The target is a site-specific integrase from Photobacterium, and the sequence shown may be only one domain of it.

Target sequence: MKSLTEKQIKTLMHSYTAKGGSQHRKKRYQGLLNMINEIFNEEKISDLDKIGKNQIIGYWRRHRAESEKTLNEKWSVLNVLFAKLNKPEPPRPNYRMTKYLVRKEKKRVAKQLK

Starting binder, the first parent sequence: NSSEEDEEKKKLKKEIDKLIDQIFEVLERLSYFPGDQELMQRFARRFDRLMDRFAELSSNPKANSDELKELRGEMEEFLEELKKEYKKESQ

This is the structural model for those sequences.
């Protein structure tokens, strides 16, 4: 991630990390930086304005094995950033259909190992 | 000619497997939109039918390559329809 982009995120999220002095918020902020860096690397982009629905859904898909609680936490922090960027609310993690499709795919892969 | 037919079927099965992987991905991506639930159910049923037909053809040593070519075409058409729907939802 470019240092200018990291500074932009730090500026936008300043009130989030300053409020409460909480280690939870600092940890969630670091998680956000990790998320944005992964999206930039996987999607071959370098601009926050290029993060659209496709990129966010790609992230949820790559992390679908994580707990619902963890994914909702990530969504919550991401939504704070998106609000600061004047972007629409990001797509939420969706577990019901995702679990069905993952089970179906696992069954198919198991048959291929015969 | 039996050896050539067997090699053609093996190639087609590999191509269909790749199409199935792509269909899984686009269906999963579509599942992140609240969207049209009736349409999603129709997609799921169509995919189930195509998967069942693939399983049937794959387990039958007497199935010919023309049947697999037809299934490949149907899988390709389905994938293109799914991609169009995803583009519409993600815009």
């Amino acid at each position: 991630m470019k240092s200018l982009t990291e500074k932009q995120i730090k500026t936008l999220m300043h009130s989030y990390t300053a409020k409460g002095g909480s280690q939870h918020r600092k940890k969630r902020y670091q998680g956000l930086l990790n998320m944005i860096n992964e999206i930039f690397n996987e999607e071959k982009i370098s601009d926050l304005d290029k993060i659209g629905k496709n990129q966010i859904i790609g992230y949820w898909r790559r992390h679908r094995a994580e707990s619902e609680k963890t994914l909702n936490e990530k969504w919550s922090v991401l939504n704070v950033l998106f609000a600061k960027l004047n972007k629409p609310e990001p797509p939420r993690p969706n577990y019901r259909m995702t679990k069905y499709l993952v089970r179906k795919e696992k069954k198919r892969v198991a048959k291929q190992l015969k | 000619n039996s050896s050539e037919e067997d090699e053609e079927k093996k190639k087609l099965k590999k191509e269909i497997d790749k199409l199935i992987d792509q269909i899984f991905e686009v269906l999963e991506r579509l599942s992140y939109f609240p969207g049209d639930q009736e349409l999603m159910q129709r997609f799921a049923r169509r995919f189930d039918r195509l998967m069942d037909r693939f399983a049937e053809l794959s387990s039958n040593p007497k199935a010919n390559s023309d049947e697999l070519k037809e299934l490949r075409g149907e899988m390709e058409e389905f994938l293109e329809e799914l991609k169009k729907e995803y583009k519409k939802e993600s815009q």

Every structure and every binding effect described here is computed; none has been measured.

Is binding impaired by D17Y + Y32P + E89L?

Result: Yes, impaired, according to the prediction, so the parent sequence stays. In the parent sequence, binder D17 and Y32 both lie on the first helix. D17 forms a salt bridge with target R108 and also hydrogen-bonds to Q112, while Y32 packs against I57, W60, P93 and N94. E89, on the third helix, only grazes K53. The variant's pose is too uncertain to show what replaces these contacts. A likely factor is charge: neither tyrosine nor leucine can pair with a basic residue as an acid does. The three edits cannot be separated.

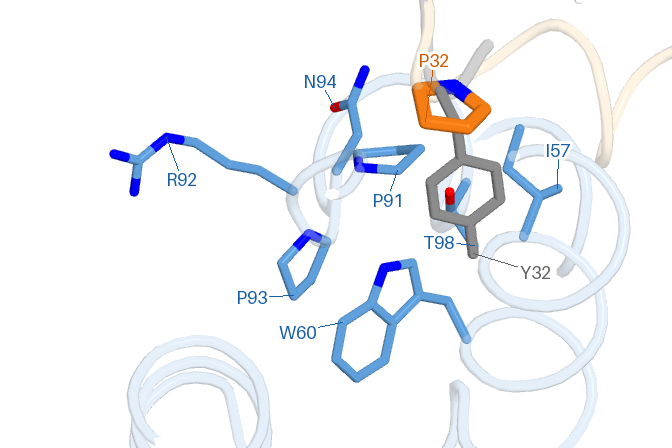
Y32P, with the old side chain in gray, the new one in orange and target residues including I57, W60, P93 and N94 in blue; the variant is laid onto the earlier design's pose. Dashes in these pictures mark polar contacts in a single prediction; the discussion ignores those that don't recur across predictions.

Describe the change in predicted affinity resulting from E28Q + R29I + Y32L.

Result: Predicted affinity falls, and the parent sequence is kept. All three positions are on the binder's first helix. E28 makes salt bridges with target R61 and R64, R29 hydrogen-bonds to the backbone of N54, and Y32 packs on I57, W60, P93 and N94. The modelled pose of the variant is not reliable enough to read new contacts. The edits do remove two charges and an aromatic ring from one stretch of helix, which plausibly costs binding, though no single edit can be blamed.

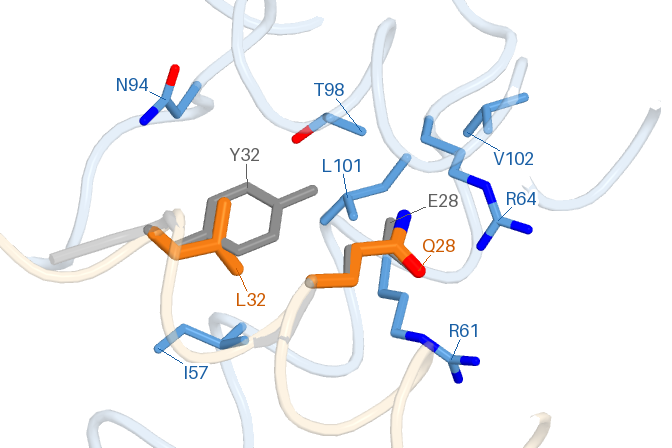
Y32L and E28Q, laid onto the earlier design's pose, near target residues I57, R61, R64, T98 and L101.

In which direction does L27K + M51Q + Y86E push binding?

Result: Downward, in the model's estimate; the parent sequence is unchanged. Binder L27, on the first helix, packs on target L101. M51, on the second, packs on R108, and Y86, on the third, hydrogen-bonds to N54 and packs on I57. Each edit puts a polar or charged side chain where a largely nonpolar or aromatic one was, which probably weakens the packing. The new arrangement is not predicted with confidence, so the separate contributions stay unknown.

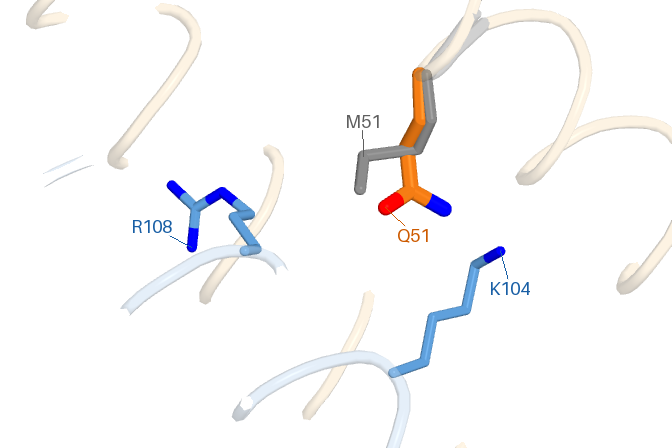
M51Q, laid onto the earlier design's pose, beside target residues K104 and R108.

Say what R29W + D52E + S90T does to the interaction with the target.

Result: It loosens the interaction, as predicted, and the parent sequence remains in place. Binder R29 is the main contact among the three: it hydrogen-bonds to the backbone of target N54 and packs on I57 and R61, although its positive charge sits close to that of R61. D52, on the second helix, has no lasting contact with the target, and S90, on the third, makes only a faint one with K53. Tryptophan removes the clash of like charges but also the arginine's charge and much of its hydrogen-bonding ability. That trade may explain the loss, but the variant's pose is too doubtful to confirm it.

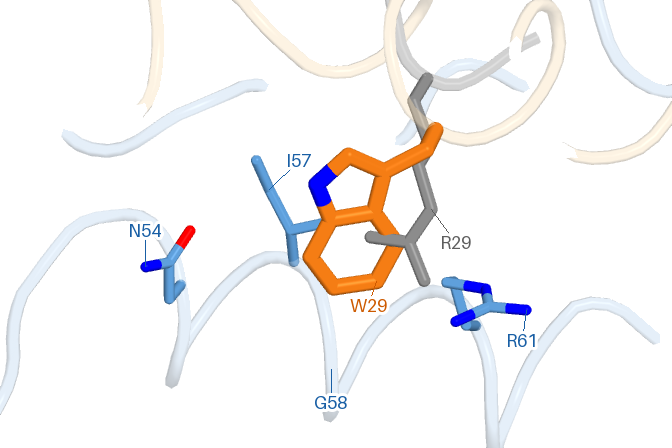
R29W, near target residues N54, I57, G58 and R61.

Is binding impaired by E28F?

Result: Not at all; it's predicted to be greatly enhanced, and this variant becomes the parent sequence. Binder E28, midway along the interface face of the first helix, makes salt bridges with target R61 and R64. F28 gives those up and packs on R64, L101, V102 and E105. Nearby, S31 gains a hydrogen bond to T98, and Y32 now packs on T98 but no longer on N94. Because this is a single edit, the gain belongs to it. The likely reason is that an aromatic ring suits the nonpolar surface of L101 and V102 better than a charged acid does.

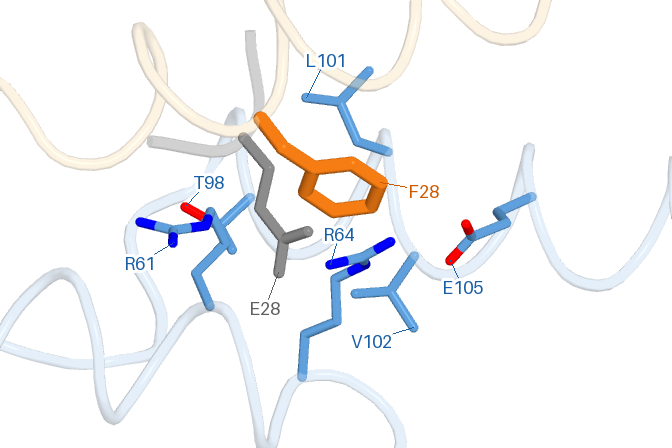
E28F, near target residues R61, R64, T98, L101, V102 and E105.

Describe the change in predicted affinity resulting from P34G + A44P + M51I.

Result: Predicted affinity falls sharply, and the parent sequence carrying F28 is retained. Binder P34 is in the loop after the first helix and has no settled contact with the target. A44, on the second helix, packs on target M97 and Y100, and M51, further along, lightly touches K104 and R108. Proline inside a helix and glycine in a loop both tend to disturb the backbone, so the binder's own shape may suffer. The variant yields no trustworthy pose, and the three effects cannot be told apart.

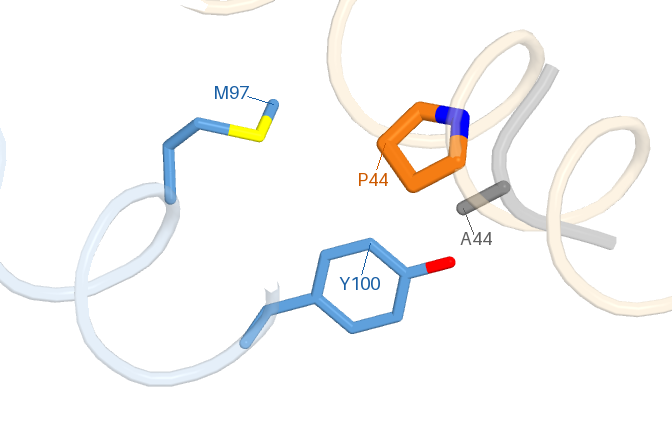
A44P, near target residues M97 and Y100.

In which direction does D17I + S31T push binding?

Result: Downward, by prediction, so the parent sequence holds its place. Binder D17 makes a salt bridge with target R108, and its backbone also hydrogen-bonds there; I17 has no lasting contact. S31 hydrogen-bonds to T98, whereas T31 bonds to N94 instead and still packs on M97. The whole pose shifts as well: D21 loses its salt bridge with R108 and E25 loses its own with R61. Isoleucine cannot form a charge pair with R108, which probably contributes, but the shift blurs the share of each edit.

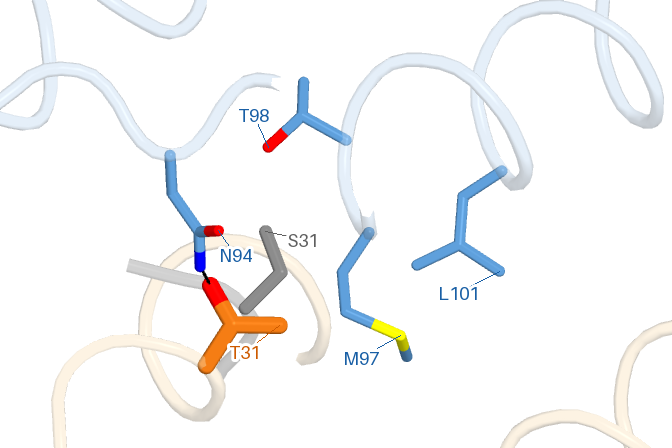
S31T, near target residues N94, M97, T98 and L101.

Say what F28I + Y32A + A44Q does to the interaction with the target.

Result: It loosens the interaction badly, in the prediction, and the parent sequence is untouched. Binder F28 packs on target R64, L101, V102 and E105. Y32 packs on I57, W60, R61, P93 and T98, and its side chain hydrogen-bonds to the backbone of W60. A44 sits against M97 and Y100. Two aromatic rings vanish at once, and isoleucine and alanine cannot supply the same flat, broad surface. That is a reasonable explanation, but the variant's own contacts are not dependably modelled and A44Q is mixed in.

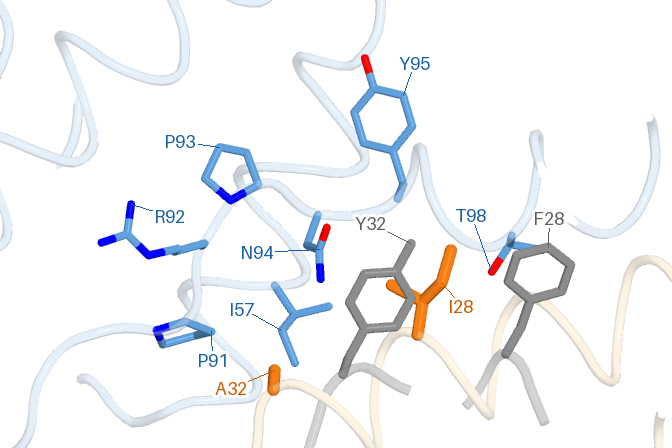
Y32A and F28I, near target residues I57, P91, P93, N94 and T98.

Is binding impaired by F33Y + A44K + S58I?

Result: No; it's predicted to be enhanced, and the variant becomes the new parent sequence. Binder residue 33 lies in the loop after the first helix. F33 lightly touches target K53, while Y33 packs on it and hydrogen-bonds to N54. K44 keeps the packing on M97 and Y100, and its backbone now hydrogen-bonds to Y100. I58, on the second helix, makes slight contact with K111 where S58 made none. F28 also resettles, packing on I57 and W60 rather than R64, V102 and E105. Tyrosine's hydroxyl offers a polar contact that phenylalanine lacks, which may help, though the edits arrive together and share the credit.

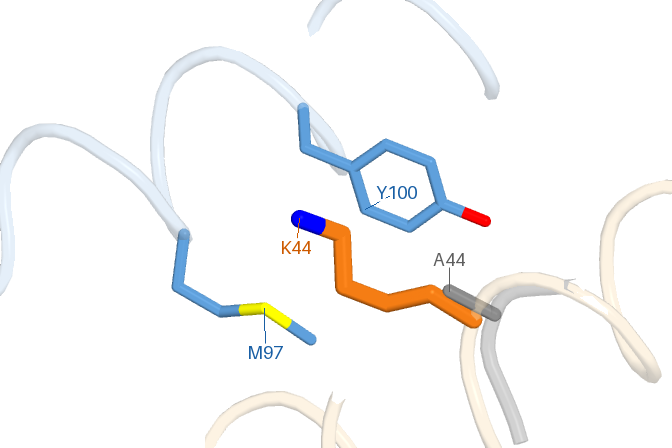
A44K, near target residues M97 and Y100.

Describe the change in predicted affinity resulting from I20R + E25M + Y32W.

Result: Predicted affinity falls by a large margin, and the parent sequence stands. All three edits are on the binder's first helix. I20 packs on target R108 and E25 on R61. Y32 packs on I57, W60, P91, P93 and N94, and its side chain hydrogen-bonds to the backbone of N94. I20R places a positive charge near the positive R108, so repulsion is a likely cost. Tryptophan keeps an aromatic ring but is bulkier than tyrosine. Without a dependable pose, the loss cannot be divided among the edits.

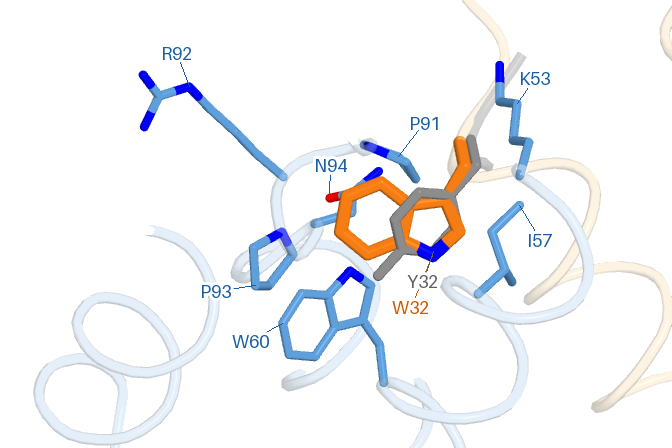
Y32W, laid onto the earlier design's pose, near target residues K53, I57, W60, P93 and N94.

In which direction does F24Y push binding?

Result: Downward, by the model's reckoning; the parent sequence keeps F24. This binder residue sits on the first helix and packs on target L101 and E105. Y24 packs on the same two residues, so the listed contacts do not explain the loss. One possibility is that the added hydroxyl is poorly placed beside nonpolar L101. As the only edit, F24Y does account for the predicted drop.

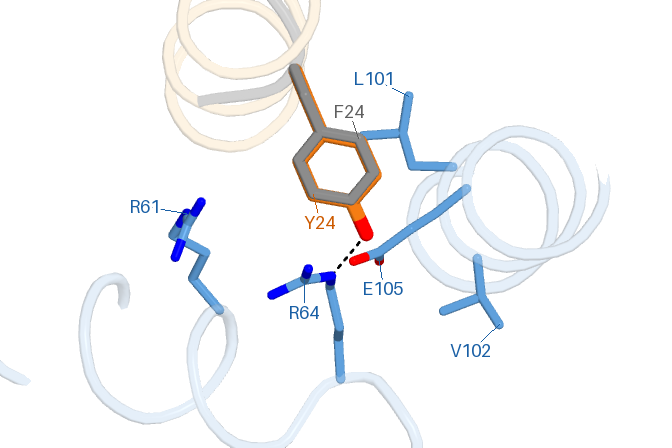
F24Y, near target residues R61, R64, L101, V102 and E105.

Say what L27M + Y33E + Q37N does to the interaction with the target.

Result: It loosens the interaction, according to the prediction, and the parent sequence goes on unchanged. Binder L27 packs on target M97, but M27 makes only weak contact with M97 and Y100. In the loop, Y33 packs on K53 and hydrogen-bonds to N54; E33 exchanges both for a salt bridge with K53. Q37, on the second helix, loses its slight contact with R96 on becoming asparagine. Y32 does gain a hydrogen bond to the backbone of R92. The new charge pair seemingly does not repay the contacts given up, though the three edits remain entangled.

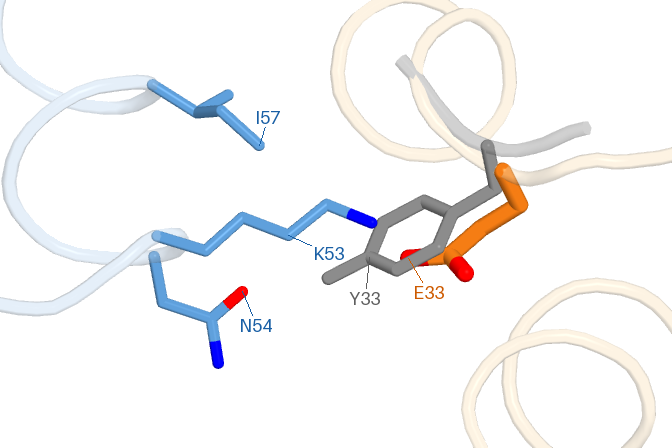
Y33E, near target residues K53, N54 and I57.

Is binding impaired by E25D + Y32W + K44N?

Result: Yes, severely impaired in the prediction, and the parent sequence is not replaced. Binder E25 packs on target R61, Y32 packs on I57, W60, P91, P93 and N94, and K44 packs on M97 and Y100. E25D keeps the negative charge but shortens the side chain; K44N shortens the side chain and removes its charge. Reduced reach may therefore matter, as may the larger ring at position 32. The modelled complex is too unsure to show which edit does the damage.

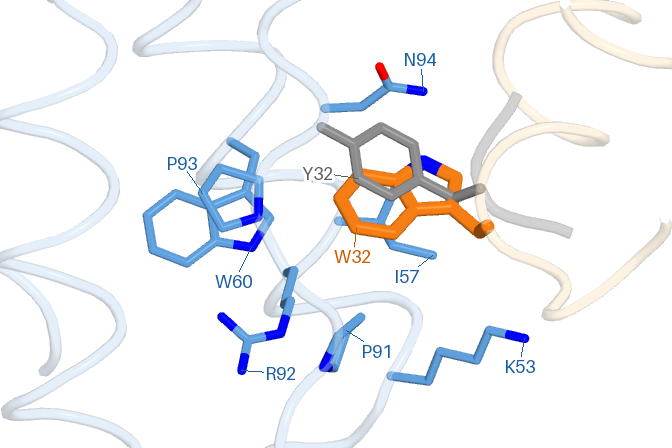
Y32W, near target residues K53, I57, W60, P93 and N94.

Describe the change in predicted affinity resulting from K13M + K44E.

Result: Predicted affinity holds steady, so the parent sequence is not updated. Binder K13, near the start of the first helix, barely reaches target Q112, and M13 does not reach it in any lasting way. On the second helix, E44 keeps K44's packing on M97 and Y100 and its backbone hydrogen bond to Y100, and it adds a salt bridge with R96. Position 44 apparently accepts a side chain of either charge because the shared contacts persist, although a small effect from K13M could be hiding an opposite one.

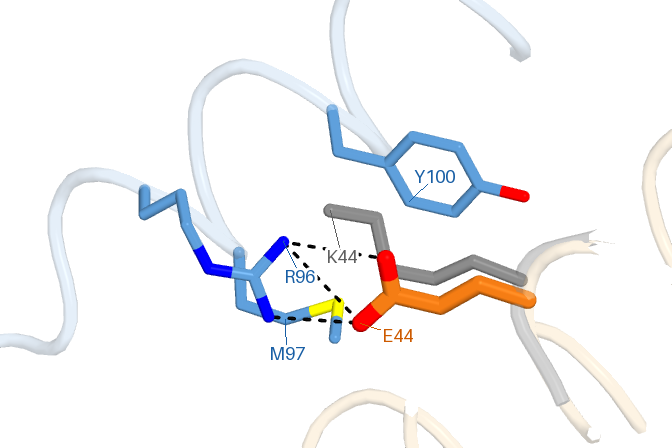
K44E, near target residues R96, M97 and Y100.

In which direction does D21K + F54E push binding?

Result: Upward, by prediction, and the variant becomes the parent sequence. Binder D21, on the first helix, makes a salt bridge with target R108; K21 makes no steady contact. On the second helix, F54 has no settled contact, whereas E54 forms a salt bridge with R108. The negative partner for R108 thus moves from one helix to the other, while the backbone hydrogen bond from D17 to R108 disappears. An acid at position 54 suits a basic target residue, but the two edits are tested only together.

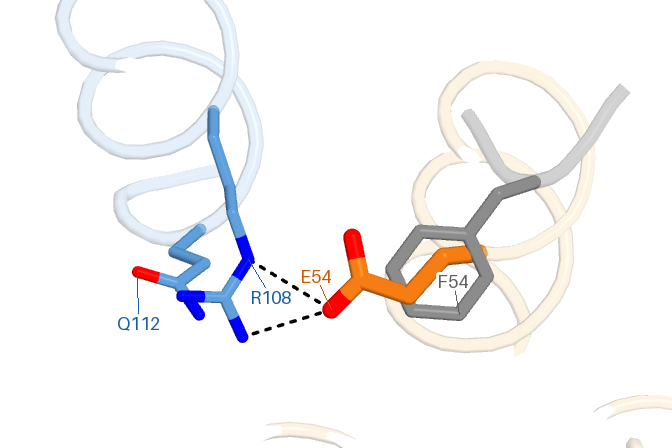
F54E, near target residues R108 and Q112.

Say what I20T + F47L + M51L does to the interaction with the target.

Result: It tightens the interaction, as computed, and the variant becomes the parent sequence. Binder T20 still packs on target R108, and L47, on the second helix, still packs on Y100. L51 packs on K104, where M51 packed on R108. Around them, F24 and E54 gain packing on R108, and Y33 gains packing on I57. The extra contacts by these neighbors may be what helps, but nothing shows which edit brings them about.

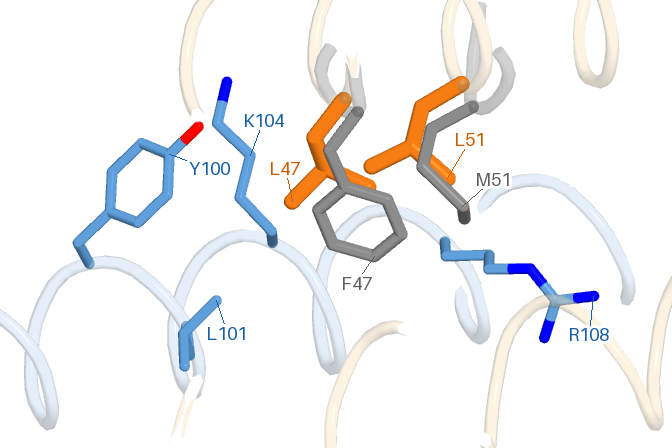
F47L and M51L, near target residues Y100, L101, K104 and R108.

This last variant is the best overall, and it is predicted to bind far better than the starting binder. It carries I20T, D21K, E28F, F33Y, A44K, F47L, M51L, F54E and S58I.

Final binder: NSSEEDEEKKKLKKEIDKLTKQIFEVLFRLSYYPGDQELMQRFKRRLDRLLDREAELISNPKANSDELKELRGEMEEFLEELKKEYKKESQ

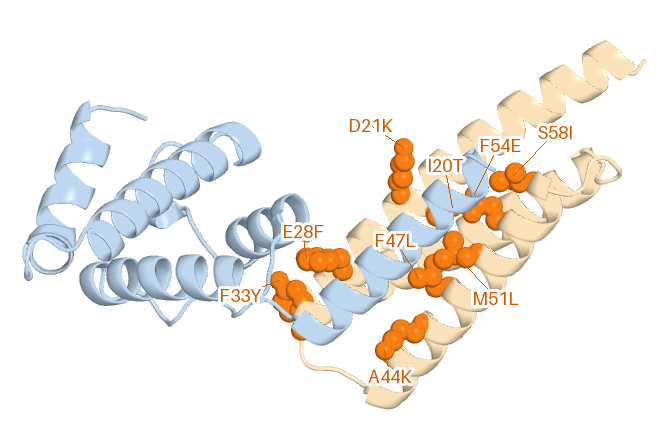
The whole final complex, with the target in pale blue, the binder in pale orange, and side chains that differ from the start as orange spheres.

What does this target want from a binder? The predictions favor an aromatic first helix. Phenylalanine at 28 has the clearest support: alone, it far outperforms glutamate, and it ends up packed on target I57, W60, R61, R64, T98 and L101. Phenylalanine at 24 is favored over tyrosine, also in a single-edit comparison. Tyrosine at 32 is worth keeping beside I57, W60, P93 and N94; proline, leucine, alanine and tryptophan all appear in losing variants, though always with other edits.

Around these rings, the predictions favor polar and charged partners. R29 reaches the backbone of N54, and both replacements tried there come with losses. Y33 also bonds to N54, and it arrives in a winning combination. Target R108 calls for acids: D17 and E54 both pair with it in the final design, and both variants that replace D17 do worse. D21, by contrast, can be given up when E54 is present.

On the second helix, position 44 appears to tolerate lysine or glutamate against M97 and Y100, while variants with proline, glutamine or asparagine there fall far behind. Leucine at 47 and 51 belongs to a winning combination, so its separate value is unproven.

The things to avoid, again as the predictions have it, are breaking up the aromatic cluster, leaving R108 without an acid, placing positive charge at position 20, and risking proline within the second helix. The last two rest on grouped edits, and are cautions more than rules.